# Design review: a minibinder for the pEK499-p136 HEPN domain-containing protein

The starting design was a 78-residue minibinder, modelled with its second and third helices against a mostly helical face of the pEK499-p136 HEPN domain-containing protein from the Parcubacteria group. All structures and binding outcomes here were computed, with no experiment behind them.

Target sequence: MDKDNFFIKSQIESNIRGIVQLINTGVFGADVLRVFREPVFVSIALKLNDLLQKFDRLGHRIVFNEDISVSDVDITELTRRVRNAICHLDSHENILDEESQIKFVFNIMVGKVPNAIVIDGKSYGAEYEDDVAFFYGEYRIYLKRHIIRLIQESKEIYKKLYNRELHL

Starting design: DIEAKIIKILLGSKSPLIKLVAGDYLSAIQEFLREISSSSKNEKAREEKLAEAERFISAILEVLEQLAADDDDDDDDD

Predicted complex (target, then binder):
Amino acid sequence: MDKDNFFIKSQIESNIRGIVQLINTGVFGADVLRVFREPVFVSIALKLNDLLQKFDRLGHRIVFNEDISVSDVDITELTRRVRNAICHLDSHENILDEESQIKFVFNIMVGKVPNAIVIDGKSYGAEYEDDVAFFYGEYRIYLKRHIIRLIQESKEIYKKLYNRELHL
Amino acid sequence: DIEAKIIKILLGSKSPLIKLVAGDYLSAIQEFLREISSSSKNEKAREEKLAEAERFISAILEVLEQLAADDDDDDDDD
Repeated sequence: MDKDNFFIKSQIESNIRGIVQLINTGVFGADVLRVFREPVFVSIALKLNDLLQKFDRLGHRIVFNEDISVSDVDITELTRRVRNAICHLDSHENILDEESQIKFVFNIMVGKVPNAIVIDGKSYGAEYEDDVAFFYGEYRIYLKRHIIRLIQESKEIYKKLYNRELHL
Repeated sequence: DIEAKIIKILLGSKSPLIKLVAGDYLSAIQEFLREISSSSKNEKAREEKLAEAERFISAILEVLEQLAADDDDDDDDD
């Protein structure tokens, strides 16, 4: 993968800008927009996964693992698993995975909601009053602690790759 | 009309994921409009909801057009 390929550079820029645009709509804070929350999260997950996979192939994998609800998974792998759970019906491998049916249930929790989901006797919740948690089954992604952090780290990687600031 | 632009993206895209996303937004817009029609108690509350929706839908169209133009190089989990 060539970092100087026009398509690759344009896709990295478009992913970062698109995610920021979607967050800035206020959709996850405004109750009147609640019907849009799932499709907006899906759009963010698609863009994030494309972004993080490109960074990984370019030798700049983002590897942090704080606040991840599954063991031995960094944020890049978590994002890939969430994207694949969303696209289960479009993947040949995911069509045959009966246990993945539970993982396709989208839930959003604004603020602190302890023990909100129980799967196989294990409970999951949103742990931070100042954040928003997105759930696809056992997979949890936070708006501030994960997505906004990923955008900050992605801008730093962009500067490292291209020797200039990405202006948003 | 906004729904017509989303339908154009849905029909014109060769990506199954983009079609799925465009369809989900169209359904969400239709549900939102039904909720506003049935649940708004006064004109001021309805106007506030429509104003927020207008800003949001404009941002959505911009992102969807970018997704359709970029088209699709998401790999499966392999």

On binder helix 2, L17 lay against target L46 and C87, Y25 met target P39, V40 and S43, and A28, I29 and F32 gathered around target F36. On helix 3, F56 sat in a largely nonpolar patch, and V63 touched target L22 and K47. The acidic tail reached target Q11 and R83. Each trial made replacements in the best design so far, called the parent.

Trial 1. The replacement E31->R did not change predicted binding. Binder E31 had rested against target V35, which the arginine only grazed. Valine offers no partner for either charge, which may explain why the reversal mattered so little. The parent was kept.

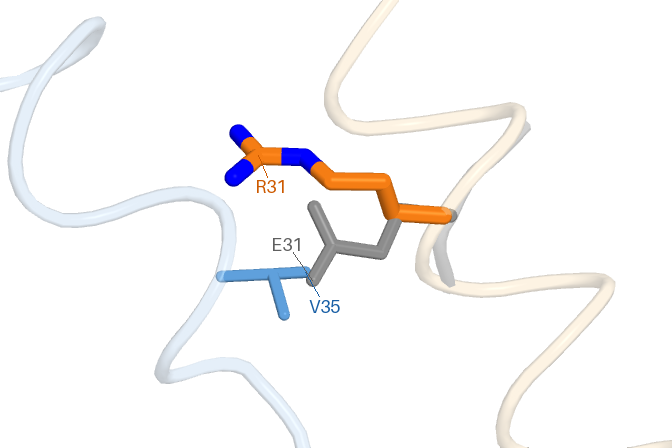
E31->R beside target V35, with the old side chain in gray, the new one in orange and target residues in blue. The close-ups each come from a single predicted structure, whose polar contacts are dashed; the discussion ignores those that don't recur across predictions.

Trial 2. The predicted affinity of the D78->T variant came out even with the parent's. Neither residue held a lasting target contact from the end of the binder's tail. Binder K49 lost touch with target V32 at no evident cost, and the parent stayed.

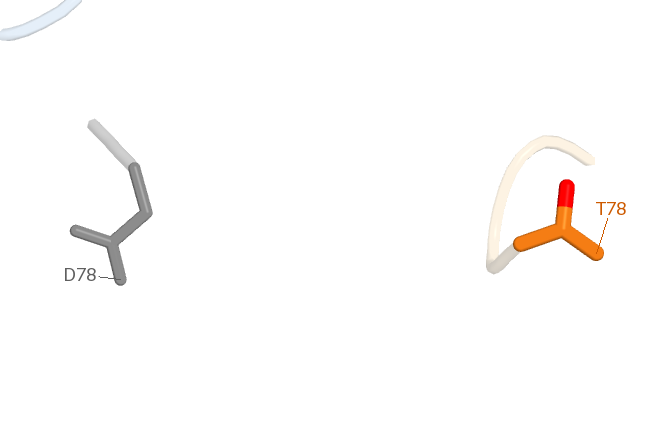
D78->T, with the old binder laid onto the new pose and no target residue near enough to draw.

Trial 3. With I60->V in place, the binder was predicted to outperform the parent. Both side chains only brushed target L22 and V40, the valine also skimming T25. Elsewhere, binder I57 gained contact with target F36, and binder L67 with target L46. The smaller residue may have let helix 3 settle more snugly. V60 was carried forward.

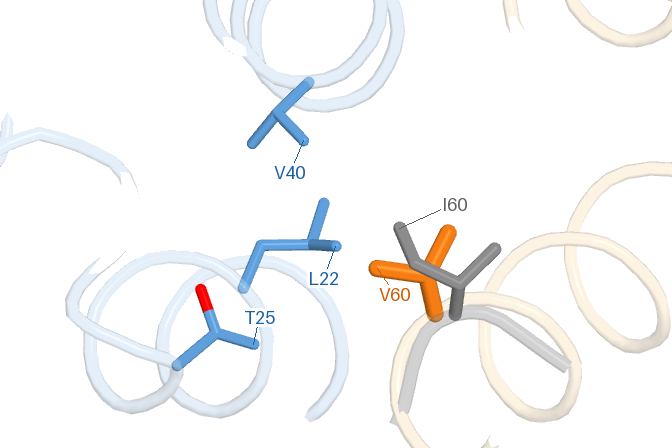
I60->V near target L22, T25 and V40.

Trial 4. F56->W hurt predicted binding severely. Binder F56 had nestled among target T25, V27, L33, F36 and V40, whereas the tryptophan variant could not be placed reliably on the target. The larger ring probably overfilled the site, though there were no dependable contacts to confirm this. F56 was retained.

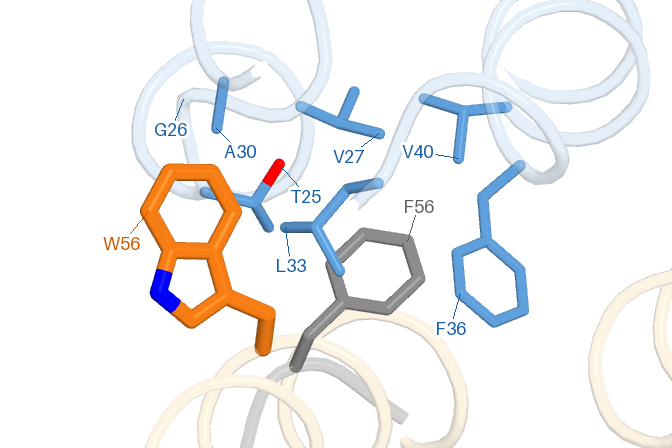
F56->W among target T25, G26, V27, A30, L33, F36 and V40.

Trial 5. Set against the parent, the V63->T variant came out behind in predicted affinity. Binder V63 had touched target G18, Q21, L22 and K47, and threonine kept only L22. The two are similar in shape, so trading a methyl for a hydroxyl likely put a polar group where a nonpolar one fitted better. V63 stayed.

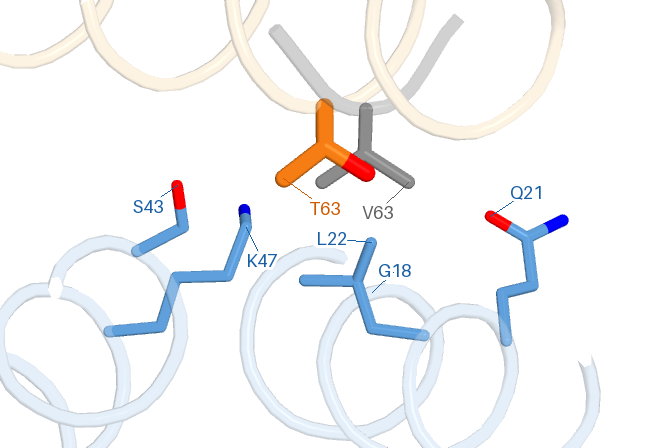
V63->T near target G18, Q21, L22, S43 and K47.

Trial 6. Carrying L17->E, the binder outperformed the parent in the prediction. The glutamate kept leucine's contacts with target L46 and C87, and also lay along target R83 and formed a salt bridge with it. Its methylene groups apparently served the nonpolar surface while its carboxylate paired with the arginine. Among other shifts, binder D74 no longer sat near the like charge of target D50, which may also have helped. E17 joined the parent.

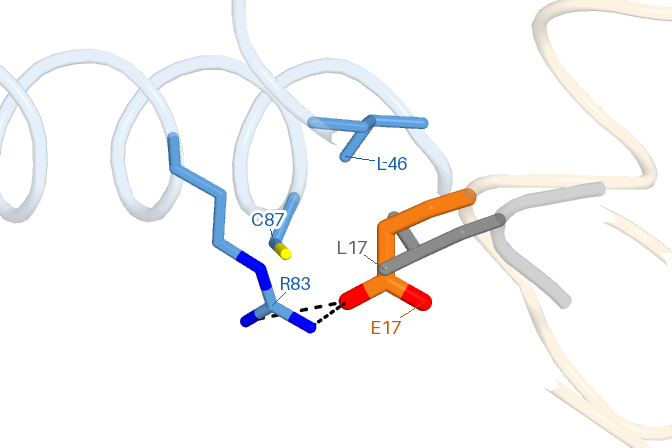
L17->E beside target L46, R83 and C87.

Trial 7. E31->S left predicted binding about where it was. The short serine gave up the binder glutamate's contact with target V35 and found no other, suggesting that this contact contributed little. E31 remained.

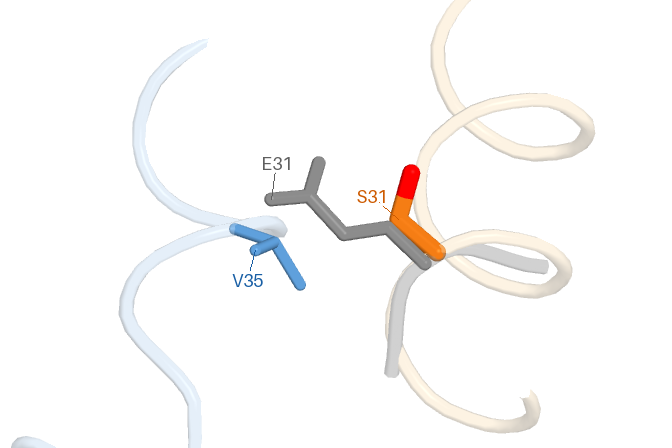
E31->S beside target V35.

Trial 8. The modelled affinity of the A59->V variant came out ahead of the parent's. Binder A59 had made a backbone hydrogen bond to target Q21, while valine instead pressed against Q21 and T25. Binder V63 lost its own contact with Q21, and binder K49 touched target V32. The added methyl groups plausibly filled space that alanine had left open. V59 was adopted.

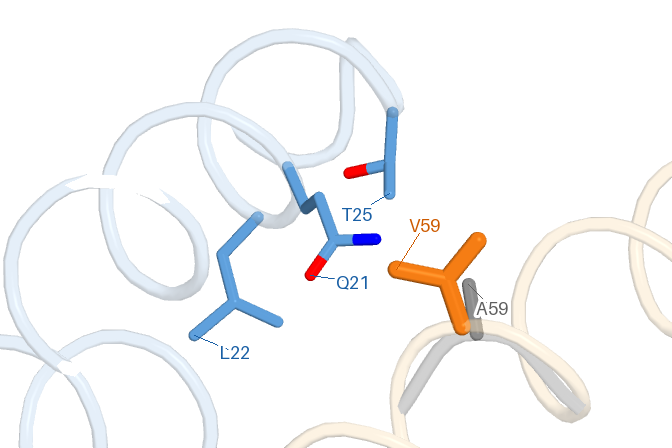
A59->V near target Q21, L22 and T25.

Trial 9. With S27->K in place, the binder was predicted to match the parent. Neither side chain engaged the target consistently, so the added length and charge seemed to have nothing to act on. The parent was unchanged.

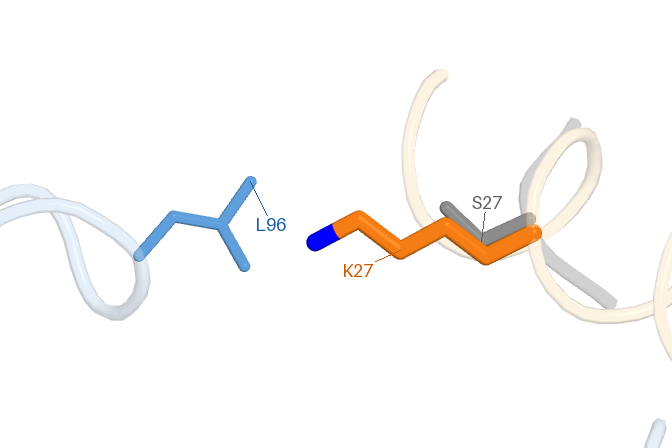
S27->K, shown with target L96.

Trial 10. E17->L weakened predicted binding. Leucine still met target L46 and C87, but the glutamate's salt bridge to R83 and its contact with L89 disappeared. Binder V21 also came away from target P39 and V42. This reversal of trial 6 supported the inference that the charge pair was worth more than extra hydrophobicity here. E17 was kept.

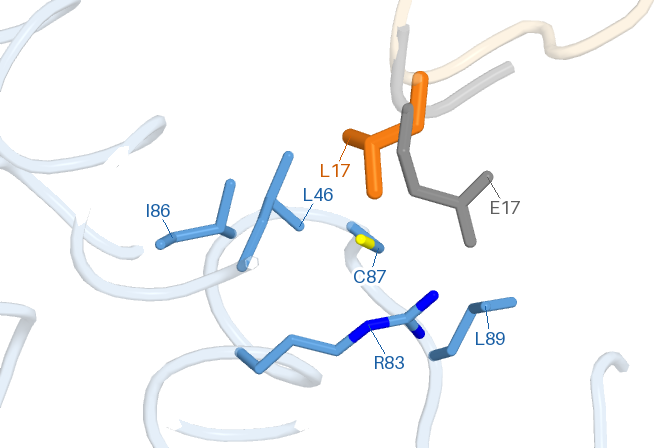
E17->L among target L46, R83, I86, C87 and L89.

Trial 11. The variant combining D24->M and V60->P came out ahead of the parent in predicted affinity. Binder D24 had touched only target P39, while methionine stretched across E38, P39 and V42, removing a negative charge near E38. Proline sat against target L22, which valine had merely brushed. Binder L20 gained target I86 and binder V59 gained target L22, while binder V21 and L67 lost target P39 and S43, respectively. Better nonpolar coverage was a plausible cause, but neither replacement was tried alone, so the credit could not be assigned. Both were carried forward.

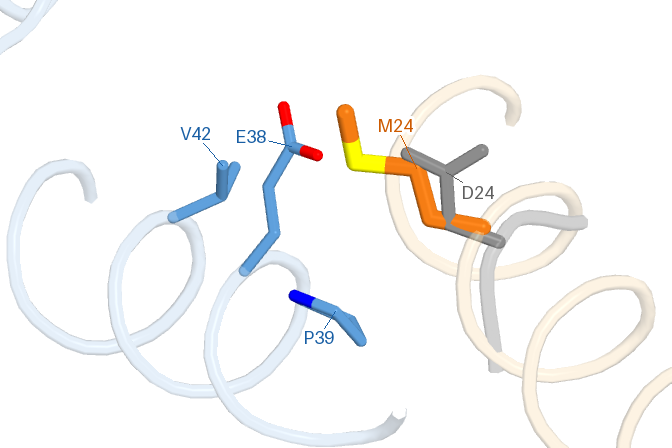
D24->M beside target E38, P39 and V42.

Trial 12. With Y25->F, the binder matched the parent in the prediction. Phenylalanine kept the ring against target P39 and V40 but lacked tyrosine's hydrogen bonds to S43 and the P39 backbone. Those bonds apparently brought little net benefit. Y25 stayed.

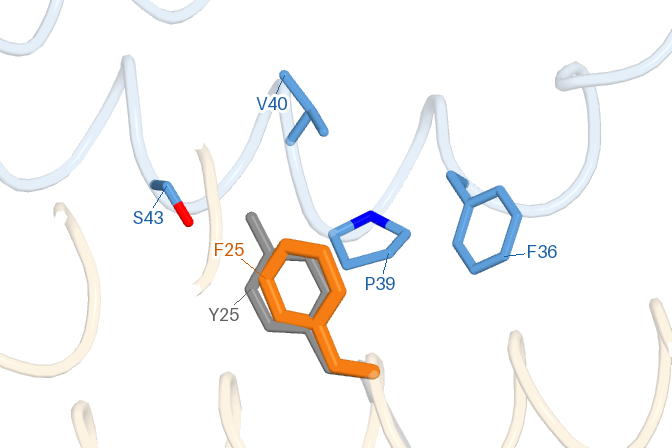
Y25->F near target F36, P39, V40 and S43.

Trial 13. S27->K, tried on the updated parent, made no real difference to predicted binding. Binder position 27 again had no lasting target contact with either residue. A hydrogen bond appeared between binder Q66 and target S14 without evident benefit, and S27 remained.

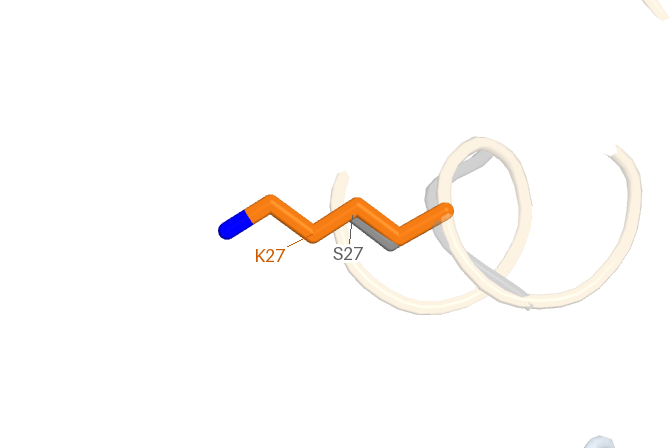
S27->K, with no target residue near enough to draw.

Trial 14. The expected affinity of the E35->Q variant was level with the parent's. Binder E35 had formed a salt bridge with target R34, while neutral glutamine only skimmed R34 and V35. Either the bridge was worth little, or a new contact between binder L67 and target L46 offset its loss. E35 was kept.

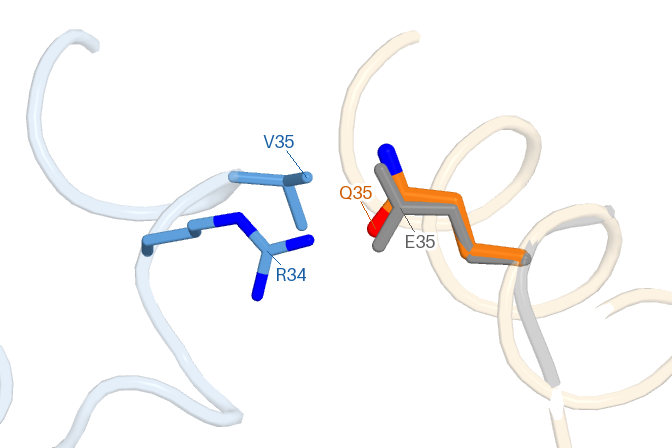
E35->Q beside target R34 and V35.

Trial 15. With Y25->S in place, the binder was predicted to fall far below the parent. Serine scarcely reached target P39, losing tyrosine's contact with V40 and its hydrogen bonds, and binder I29 came away from target F36. New contacts from binder P60 to target V40 and binder Q66 to target S14 did not compensate. Since phenylalanine had been tolerated, the missing ring was the likely cause. Y25 was retained.

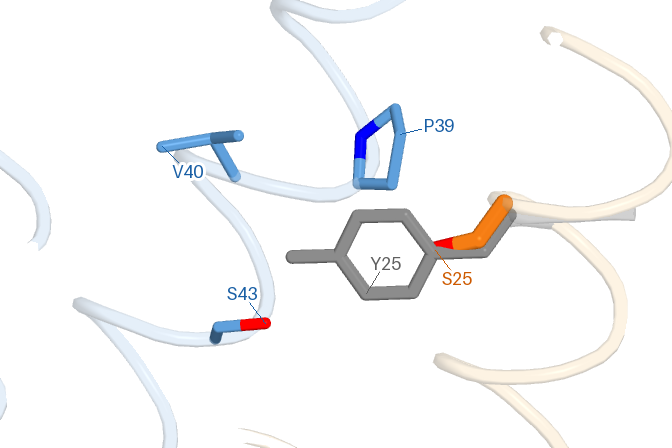
Y25->S near target P39, V40 and S43.

The best design overall came from trial 11 and differed from the start by L17->E, D24->M, A59->V and I60->P, the last by way of valine. Its interface was modelled with confidence, and its predicted binding was far better than the starting design's.

Final design: DIEAKIIKILLGSKSPEIKLVAGMYLSAIQEFLREISSSSKNEKAREEKLAEAERFISVPLEVLEQLAADDDDDDDDD

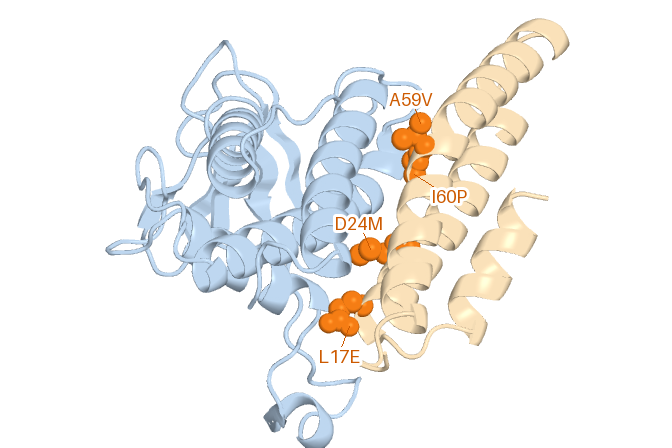
The final complex, with the target in pale blue, the binder in pale orange and side chains that differ from the start as orange spheres.

For this target, the predictions favored a closely fitted nonpolar interface built around aromatic rings at binder positions 25 and 56. Position 25 took tyrosine or phenylalanine over target P39 and V40, and position 56 suited phenylalanine among target T25, V27, L33, F36 and V40. Valines at binder 59 and 63 were favored near target Q21 and L22, as was glutamate at binder 17 opposite target R83. Valine beat isoleucine at binder 60, and proline there improved on that when paired with methionine at 24, which covered target E38, P39 and V42.

The predictions argued most strongly against enlarging binder 56 to tryptophan or shrinking 25 to serine, and also against threonine at 63 and leucine at 17. They were indifferent to the replacements tried at binder 27, 31, 35 and 78.